The binder covered a largely helical surface of a bacterial anti-anti-sigma factor, where exposed hydrophobic side chains lay among serines and glutamates, bordered by loops bearing asparagine and tyrosine.

Target sequence: MSEVFKVTSRQAGKFIVIAVEGYINNLAGEKVLDEFNRRTAEGYRHFVLNLEKTQLVNSIGVSILIEMIEKTQEFNGSLAFCSLLPIIAKTFKIMGLTQYARVYETEAEAIAG

Starting antibody Fv: VH: QVQLQESGPGLVKPSETLSLTCTVSGSPVSSYQHHWVRQPPGKGLEGLGVIIGKILKLYNSALMSRVTISKDNSKSQVSLKMSSLTAADTAVYYCARFRGRRYEIVWGQGTTVTVSS VL: DIQMTQSPSSLSASLGDRVTISCSASQGIIDDLNWYQQKPDGTVKLLIYYASNLSSGVPSRFSGSGSGTDYTLTISSLQPEDIATYYCQQDFLVPMTFGGGTKLEIK

A model of the two together, with the target as the first chain:
């Protein structure tokens, strides 16, 4: 089977919602970072990563997500996650990521109205 | 060419705190996983912990009360501190860097630390 | 922490032999398994990453296989320069953890 990985983004008010499908590892994580950087260059500072179709993430993928979190802190923006599958939520907790970014049950909650 | 070089004291006394520095040349430290690993004489490799980016630090659960890892990006350095040393902490200590488009993994040459009175 | 169990702990083989080393993880690691060669001088070199991918500059006689919890390093035809200790290592979760090592000697 070919690996299926997809990154898209769209504007929702002040937020950019980045939707990620598949397994966030080294190569896939760099594509997520590229989309984040592209939107940052367009002037956006508030982000939500919708991971409802993200099946897995490894420690290298988490490293890239941490880089994104750190960048948003540097420019006084925000980054949150939503719609985590249970395995992703467990991985984020084990790796300590939830200490640095909010996790919402739904995208609607993450963009707060 | 990325190179990692460990430095620190070769001999330390029990109960004291070990301080090691890993100097990274040829690449900035801010975007990578930087690990510390040790190898006691005649034994295998044991991961001590990692600093990921600037904010995420994770440690070997058996050692987490005694180990601190930190970064200084302006000096391109990653540091290890380990408190309450005993003879069991005698080992070669390595730093290693993970991450890159092709699973770039680079190790330092290691530095020997002896814990003895 | 994910425990890595490696066997055998030591191995003696003749030049030209096919050598296999086994590694098992205490939980599934989704092919996030690396193999390293440590020469007698302490130098550590990556051989295989992501279970089966050959690192740059590593001879094709080295290969990796496996999935889930069980992984294997193979040397298809042992050469004199392959005298070393070999380690498996997972990078699925932190901290990274290693197998106990396999010391390979030539008869």
């Amino acid at each position: 089977m070919s690996e299926v990985f997809k990154v898209t983004s769209r504007q929702a008010g002040k937020f950019i919602v980045i939707a990620v499908e598949g397994y966030i590892n080294n190569l896939a994580g760099e594509k997520v970072l590229d989309e984040f950087n592209r939107r940052t260059a367009e002037g956006y500072r508030h982000f939500v990563l919708n991971l409802e179709k993200t099946q897995l993430v490894n420690s290298i993928g988490v490293s890239i997500l941490i880089e994104m979190i750190e960048k948003t802190q540097e420019f006084n923006g925000s980054l949150a996650f939503c719609s985590l599958l249970p395995i992703i939520a467990k991985t984020f907790k084990i790796m300590g990521l939830t200490q640095y970014a909010r996790v919402y049950e739904t995208e609607a909650e993450a963009i707060a109205g | 060419q990325v190179q990692l070089q460990e430095s620190g004291p070769g001999l330390v006394k029990p109960s004291e705190t070990l301080s090691l520095t890993c100097t990274v040349s040829g690449s900035p430290v801010s975007s990578y996983q930087h690990h510390w690993v040790r190898q006691p004489p005649g034994k295998g490799l044991e991961g001590l912990g990692v600093i990921i980016g600037k904010i995420l630090k994770l440690y070997n659960s058996a050692l987490m009360s005694r180990v601190t890892i930190s970064k200084d990006n302006s000096k391109s350095q990653v540091s290890l501190k380990m408190s309450s040393l005993t003879a069991a902490d005698t080992a070669v200590y390595y730093c290693a860097r993970f991450r890159g488009r092709r699973y770039e993994i680079v190790w330092g040459q290691g530095t020997t630390v002896t814990v003895s009175s | 922490d994910i425990q890595m169990t490696q066997s055998p702990s030591s191995l003696s083989a003749s030049l030209g032999d096919r050598v296999t080393i086994s590694c098992s993880a205490s939980q599934g690691i989704i092919d996030d398994l690396n193999w390293y060669q440590q020469k007698p001088d302490g130098t550590v070199k990556l051989l295989i990453y992501y279970a089966s991918n050959l690192s740059s500059g590593v001879p094709s006689r080295f290969s990796g296989s496996g999935s889930g919890t069980d992984y294997t390093l193979t040397i298809s035809s042992l050469q004199p320069e392959d005298i070393a200790t070999y380690y498996c290592q997972q990078d699925f979760l932190v901290p990274m953890t290693f197998g106990g090592g396999t010391k390979l000697e030539i008869k």

All structures and outcomes were computed, and none was measured experimentally. Binder residues carry the prefix H: (heavy chain) or L: (light chain), and target residues carry none. Numbering is sequential along each chain and follows no antibody scheme. Each variant was made from, and compared with, the best design so far, called the incumbent.

## Variant 1

H:I55T/H:G100Y/H:R101F/L:Y50D scored far below the starting design. Beforehand, H:Ile55 had rested on the target's Tyr100, the H:Gly100 backbone had hydrogen-bonded to Asn26, H:Arg101 had lain against Glu30, and L:Tyr50 had grazed Tyr23 and Asn25. The variant could not be placed reliably, so crowding by the new CDR-H3 rings remained only a possibility.

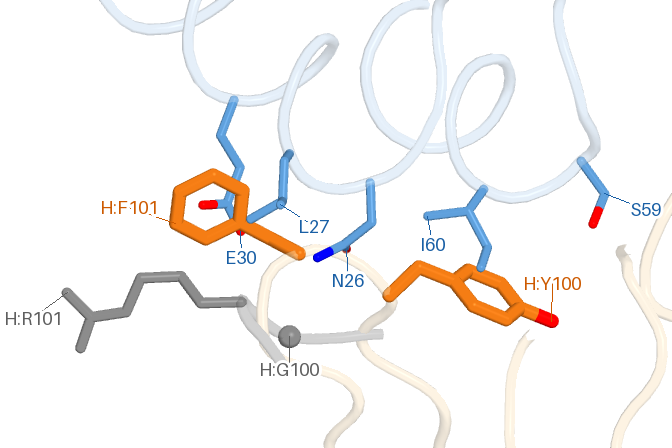
H:G100Y/H:R101F overlaid on the earlier pose near Asn26 and Glu30, with old side chains gray, new ones orange and target residues blue. These views use one predicted model apiece and draw its polar contacts as dashes; the description keeps to bonds found in a majority of the models.

## Variant 2

H:I52M/H:L56A/H:G100L/L:I30R left the prediction essentially unchanged. H:Met52 still met Ser63, while H:Ala56 kept Ile66 and exchanged Gly96 for Tyr100. H:Leu100 traded the Asn26 hydrogen bond for packing against Ile64, and L:Arg30 added a salt bridge to Glu3. Gains and losses may have cancelled.

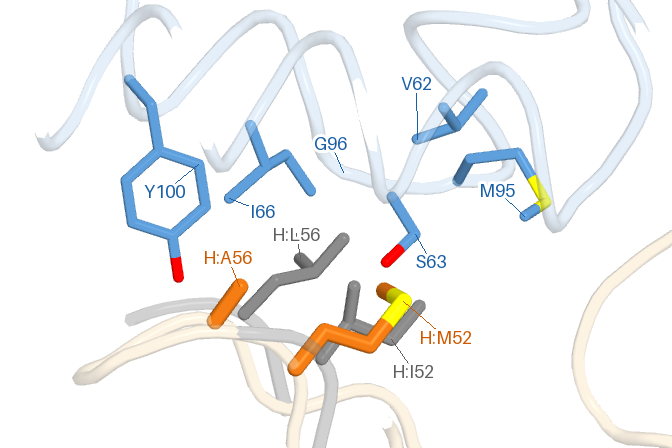
H:I52M/H:L56A beside Ser63, Ile66, Gly96 and Tyr100.

## Variant 3

H:S30T scored about level with the incumbent. This CDR-H1 serine had only brushed Glu70, and threonine made no lasting contact, suggesting that the added methyl group had nothing to engage.

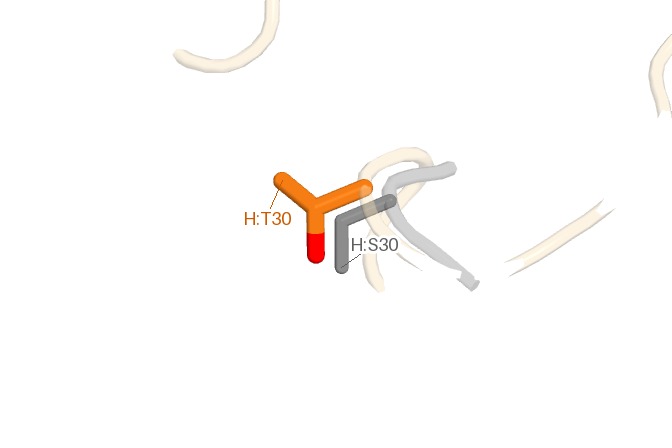
H:S30T, with no target residue near enough to draw.

## Variant 4

H:S31G/H:I55V/H:L58F/H:G100M was a poorer predicted binder. The substitutions altered a marginal contact with Glu67, the CDR-H2 packing against Tyr100 and Met95, and the glycine that bonded to Asn26. Without a dependable model of the complex, the loss could not be traced to any of them.

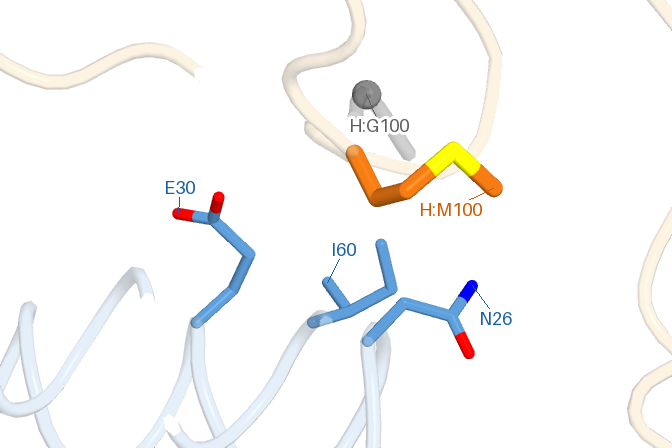
H:G100M near Asn26, Glu30 and Ile60.

## Variant 5

L:I30E made no appreciable difference to the prediction. Glutamate lay against Tyr23 and Leu56 as the CDR-L1 isoleucine had, its methylene groups perhaps supplying enough nonpolar surface.

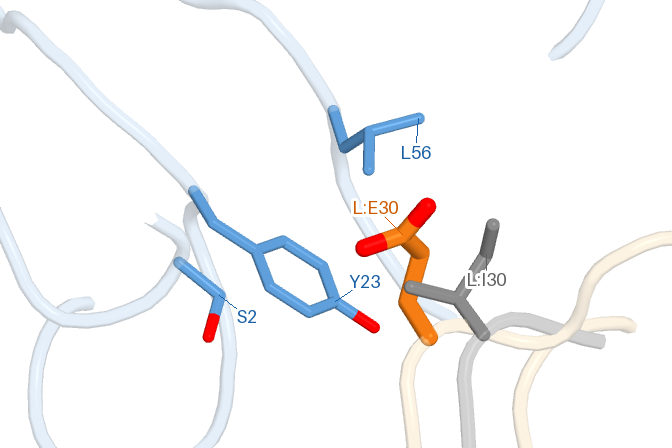
L:I30E beside Tyr23 and Leu56.

## Variant 6

H:Q33N/H:I52K/H:I55R/H:R99M was predicted to impair binding severely. H:Gln33 had hydrogen-bonded to Ser63 and the Ser59 backbone, the isoleucines had covered Ser63 and Tyr100, and H:Arg99 had paired with Glu67. No trustworthy arrangement emerged. The shorter amide and the charges at packing positions were plausible causes.

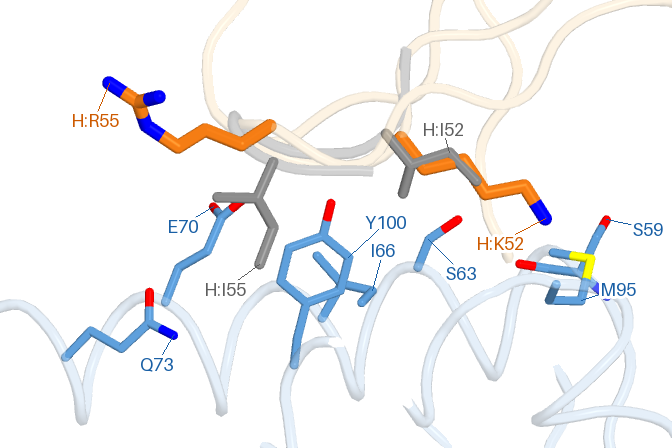
H:I52K/H:I55R overlaid on the earlier pose near Ser63, Ile66, Glu70 and Tyr100.

## Variant 7

H:K54N/H:G100Y/H:Y103L/L:V94W came out behind in the prediction. In the incumbent, H:Lys54 engaged Glu70, H:Gly100 bonded to Asn26, H:Tyr103 spanned Asn26 and Ile60, and L:Val94 met Met95. As in variant 1, tyrosine at H:100 accompanied an uncertain placement, although neither variant isolated its effect.

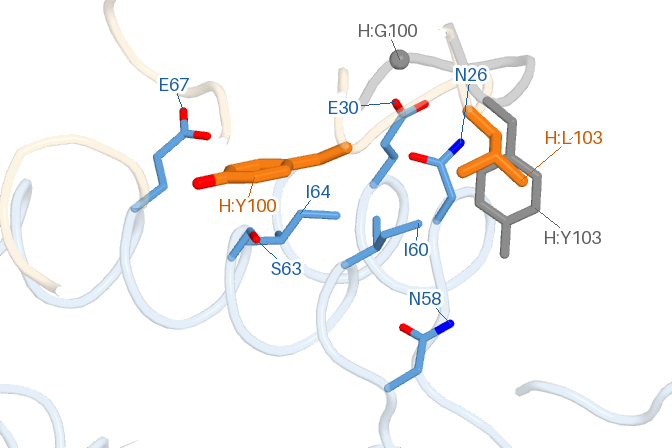
H:G100Y/H:Y103L superimposed on the earlier pose near Asn26, Ile60 and Ile64.

## Variant 8

H:I52V/H:R99E/H:Y103H/L:F92L roughly matched the incumbent. H:Val52 reached Ile66 as well as Ser63, H:His103 left Ile60 but hydrogen-bonded to Asn26, and L:Leu92 preserved the Asn58 packing and the Ser59 backbone bond. Charge reversal at H:99 removed the Glu67 salt bridge, which was therefore probably either dispensable or compensated.

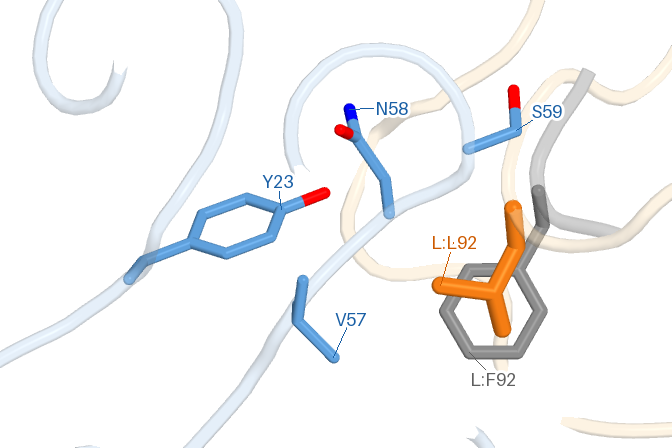
L:F92L beside Asn58 and Ser59.

## Variant 9

H:S30T/H:F98L/H:G100V/L:F92L scored far above the starting design and became the incumbent. H:Val100 gave up glycine's bond to Asn26 and settled against Ile60, Ser63 and Ile64. H:Leu98 lightly touched Ile60, where phenylalanine had made no stable contact. H:Thr30 stayed off the target, and L:Leu92 kept the existing contacts with Asn58 and Ser59.

H:S30T had been neutral alone and L:F92L had appeared in a neutral combination, which pointed to the CDR-H3 pair without separating them. A compact, branched valine plausibly covered the helix's exposed isoleucines without crowding them.

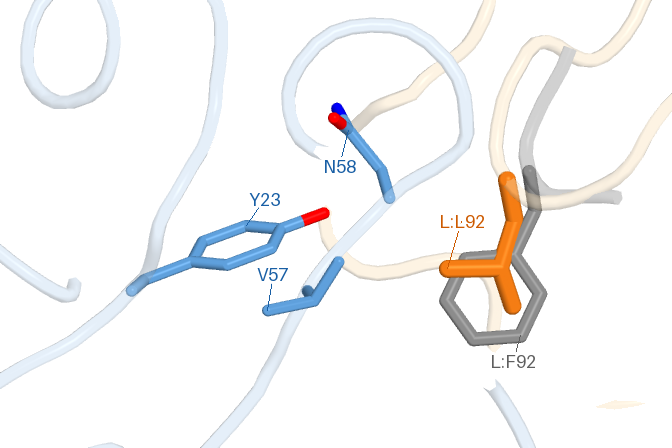
L:F92L near Tyr23, Val57 and Asn58.

## Variant 10

L:D91G was predicted to improve binding and was carried forward. This CDR-L3 position lost its hydrogen bond to the Ser59 main chain, though its own backbone still bonded to that serine. Elsewhere, H:Ile55 gained contact with Glu70 and L:Tyr50 bonded to Asn58, while H:Val100 lost Ile60. Aspartate had bonded only through its backbone, so removing the carboxylate may have spared a desolvation cost or let the loops settle.

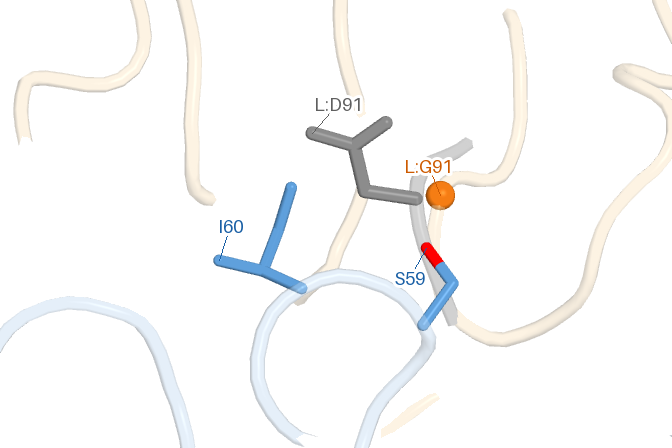
L:D91G beside Ser59 and Ile60.

## Variant 11

H:I52V/H:G53E/H:L56G/L:L92T fell far behind the new incumbent in the prediction. H:Val52 preserved its packing, but H:Glu53 brought a negative charge against Glu70, and H:Lys54 lost the salt bridge it had by then formed with Glu74. H:Gly56 scarcely reached Ile66, whereas leucine had covered Ile66, Gly96 and Tyr100. L:Thr92 kept the Ser59 bond but left Asn58. Repulsion and lost packing probably both contributed.

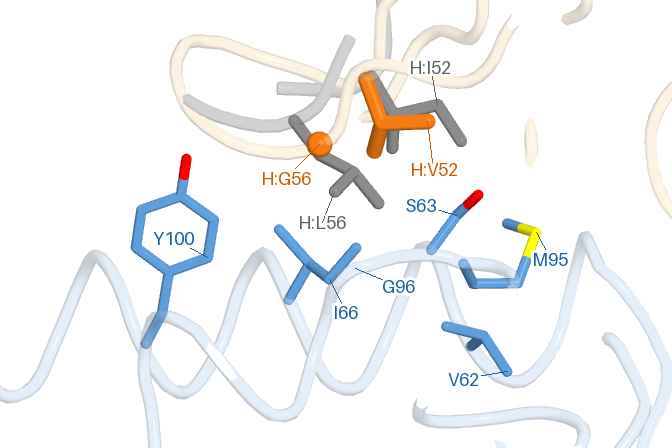
H:I52V/H:L56G near Ser63, Ile66, Gly96 and Tyr100.

## Variant 12

H:G53Y/H:R101I/H:Y103R/L:D32H was a much poorer predicted binder. In the incumbent, H:Gly53 skirted Glu70, H:Arg101 formed a salt bridge with Glu67, H:Tyr103 rested on Ile60, and L:Asp32 hydrogen-bonded to Asn58. Isoleucine could not supply that salt bridge, but the modelled complex was too uncertain to establish a cause.

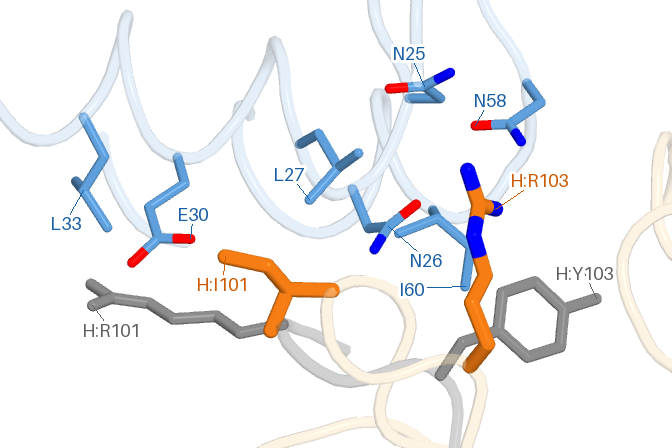
H:R101I/H:Y103R overlaid on the earlier pose near Asn26, Glu30 and Ile60.

## Variant 13

With H:I55V/H:Y103H/L:Y50L/L:L92V, predicted binding held steady. H:Val55 retained only its Tyr100 packing, and H:His103 stayed on Ile60. L:Leu50 exchanged hydrogen bonds to Asn26 and Asn58 for contact with Asn25, while L:Val92 kept Ser59 but lost Asn58. New backbone bonds from L:Ile30 to Tyr23 and from L:Gly91 to Ser59 may have offset these losses.

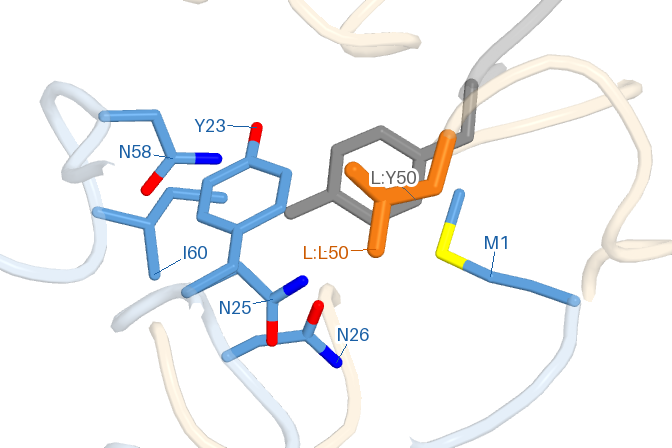
L:Y50L beside Asn25, Asn26 and Asn58.

## Variant 14

H:K54H/H:I55P/H:Y103V/L:L93Y scored far below the incumbent. H:Lys54 had paired with Glu74, its backbone and that of H:Ile55 had bonded to Glu70, H:Tyr103 had met Ile60, and L:Leu93 had met Met95. The new contacts could not be resolved. Proline lacks an amide hydrogen and histidine is mostly uncharged, so the hold of CDR-H2 on the glutamates may have suffered.

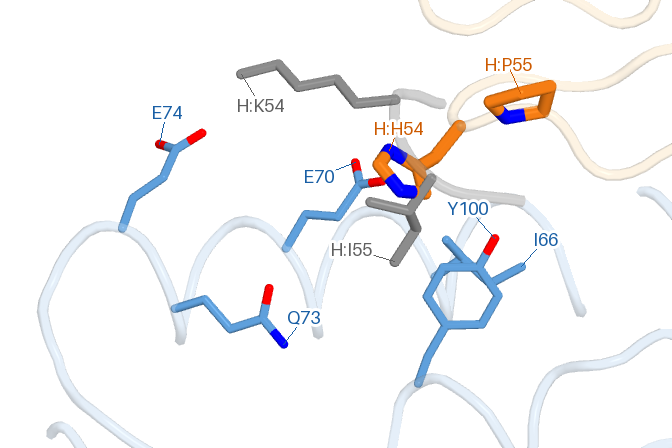
H:K54H/H:I55P near Glu70, Glu74 and Tyr100.

## Variant 15

L:I30E, made this time on the current incumbent, again scored about the same. Glutamate kept Leu56 but lost Tyr23, and L:Leu92 picked up contact with Leu56. The position thus appeared to tolerate a charge in both backgrounds.

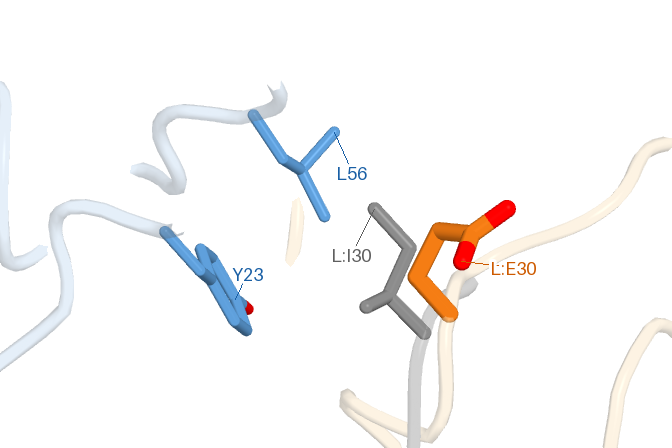
L:I30E next to Tyr23 and Leu56.

## Variant 16

H:L98K/H:R101V/H:Y103V/L:Y50K was predicted to impair binding. H:Lys98 replaced leucine against Ile60, and H:Val103 shifted from Ile60 to Asn26. H:Val101 touched Glu30 in place of the Glu67 salt bridge, while L:Lys50 kept the hydrogen bond to Asn26 but not to Asn58. A charge beside hydrophobic Ile60 and the lost polar pairings were likely liabilities.

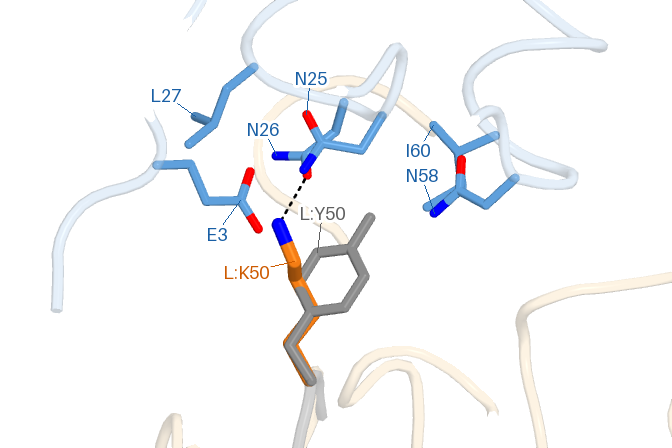
L:Y50K near Asn25, Asn26 and Asn58.

## Variant 17

H:Y103H came out about even in the prediction. Histidine rested on Ile60 as tyrosine had, suggesting that a smaller ring sufficed. Elsewhere, H:Ser31 gained a hydrogen bond to Glu67 and H:Ile52 lost contact with Ile66.

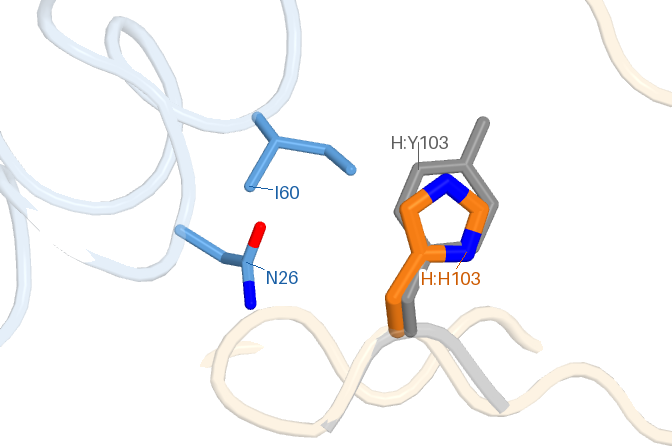
H:Y103H beside Asn26 and Ile60.

## Final design and target preferences

Variant 10 was the best design overall, carrying H:S30T/H:F98L/H:G100V/L:D91G/L:F92L. It scored far above the start, and its interface was modelled with confidence.

Final sequence: VH: QVQLQESGPGLVKPSETLSLTCTVSGSPVTSYQHHWVRQPPGKGLEGLGVIIGKILKLYNSALMSRVTISKDNSKSQVSLKMSSLTAADTAVYYCARLRVRRYEIVWGQGTTVTVSS VL: DIQMTQSPSSLSASLGDRVTISCSASQGIIDDLNWYQQKPDGTVKLLIYYASNLSSGVPSRFSGSGSGTDYTLTISSLQPEDIATYYCQQGLLVPMTFGGGTKLEIK

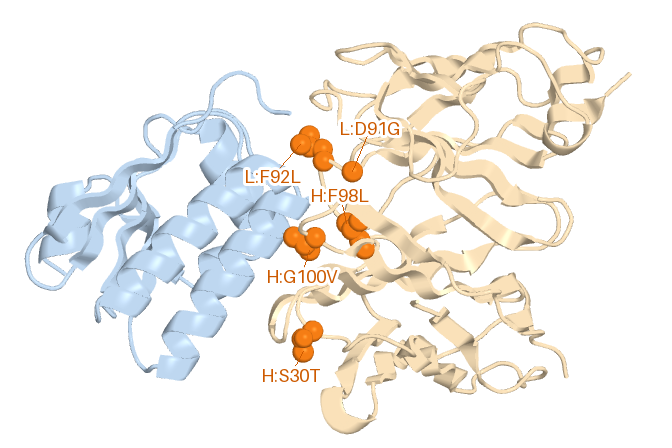
The final complex, with the target pale blue, the binder pale orange and the side chains that differ from the start as orange spheres.

The predictions favored compact hydrophobic residues over Ile60 and Ile64, namely leucine at H:98 together with valine at H:100, supported by tyrosine or histidine at H:103. Around Asn58, Ser59 and Ser63, they favored glycine over aspartate at L:91, within a hydrogen-bond network formed by the L:91 and L:92 backbones and the polar side chains of H:Gln33, L:Asp32 and L:Tyr50.

In the preferred design, aliphatic residues at H:52, H:55, H:56, H:58, L:93 and L:94 covered the patch formed by Ile66, Met95 and Tyr100, while the positive charges of H:Arg101 and H:Lys54 met Glu67 and Glu74. H:30 and L:30 tolerated the substitutions tried but offered no gain.

The features to avoid were inferred only from combined substitutions: an acid facing Glu70, proline at H:55, glycine at H:56, tyrosine or methionine at H:100, and charged side chains at the positions covering Ile60 and Ile66.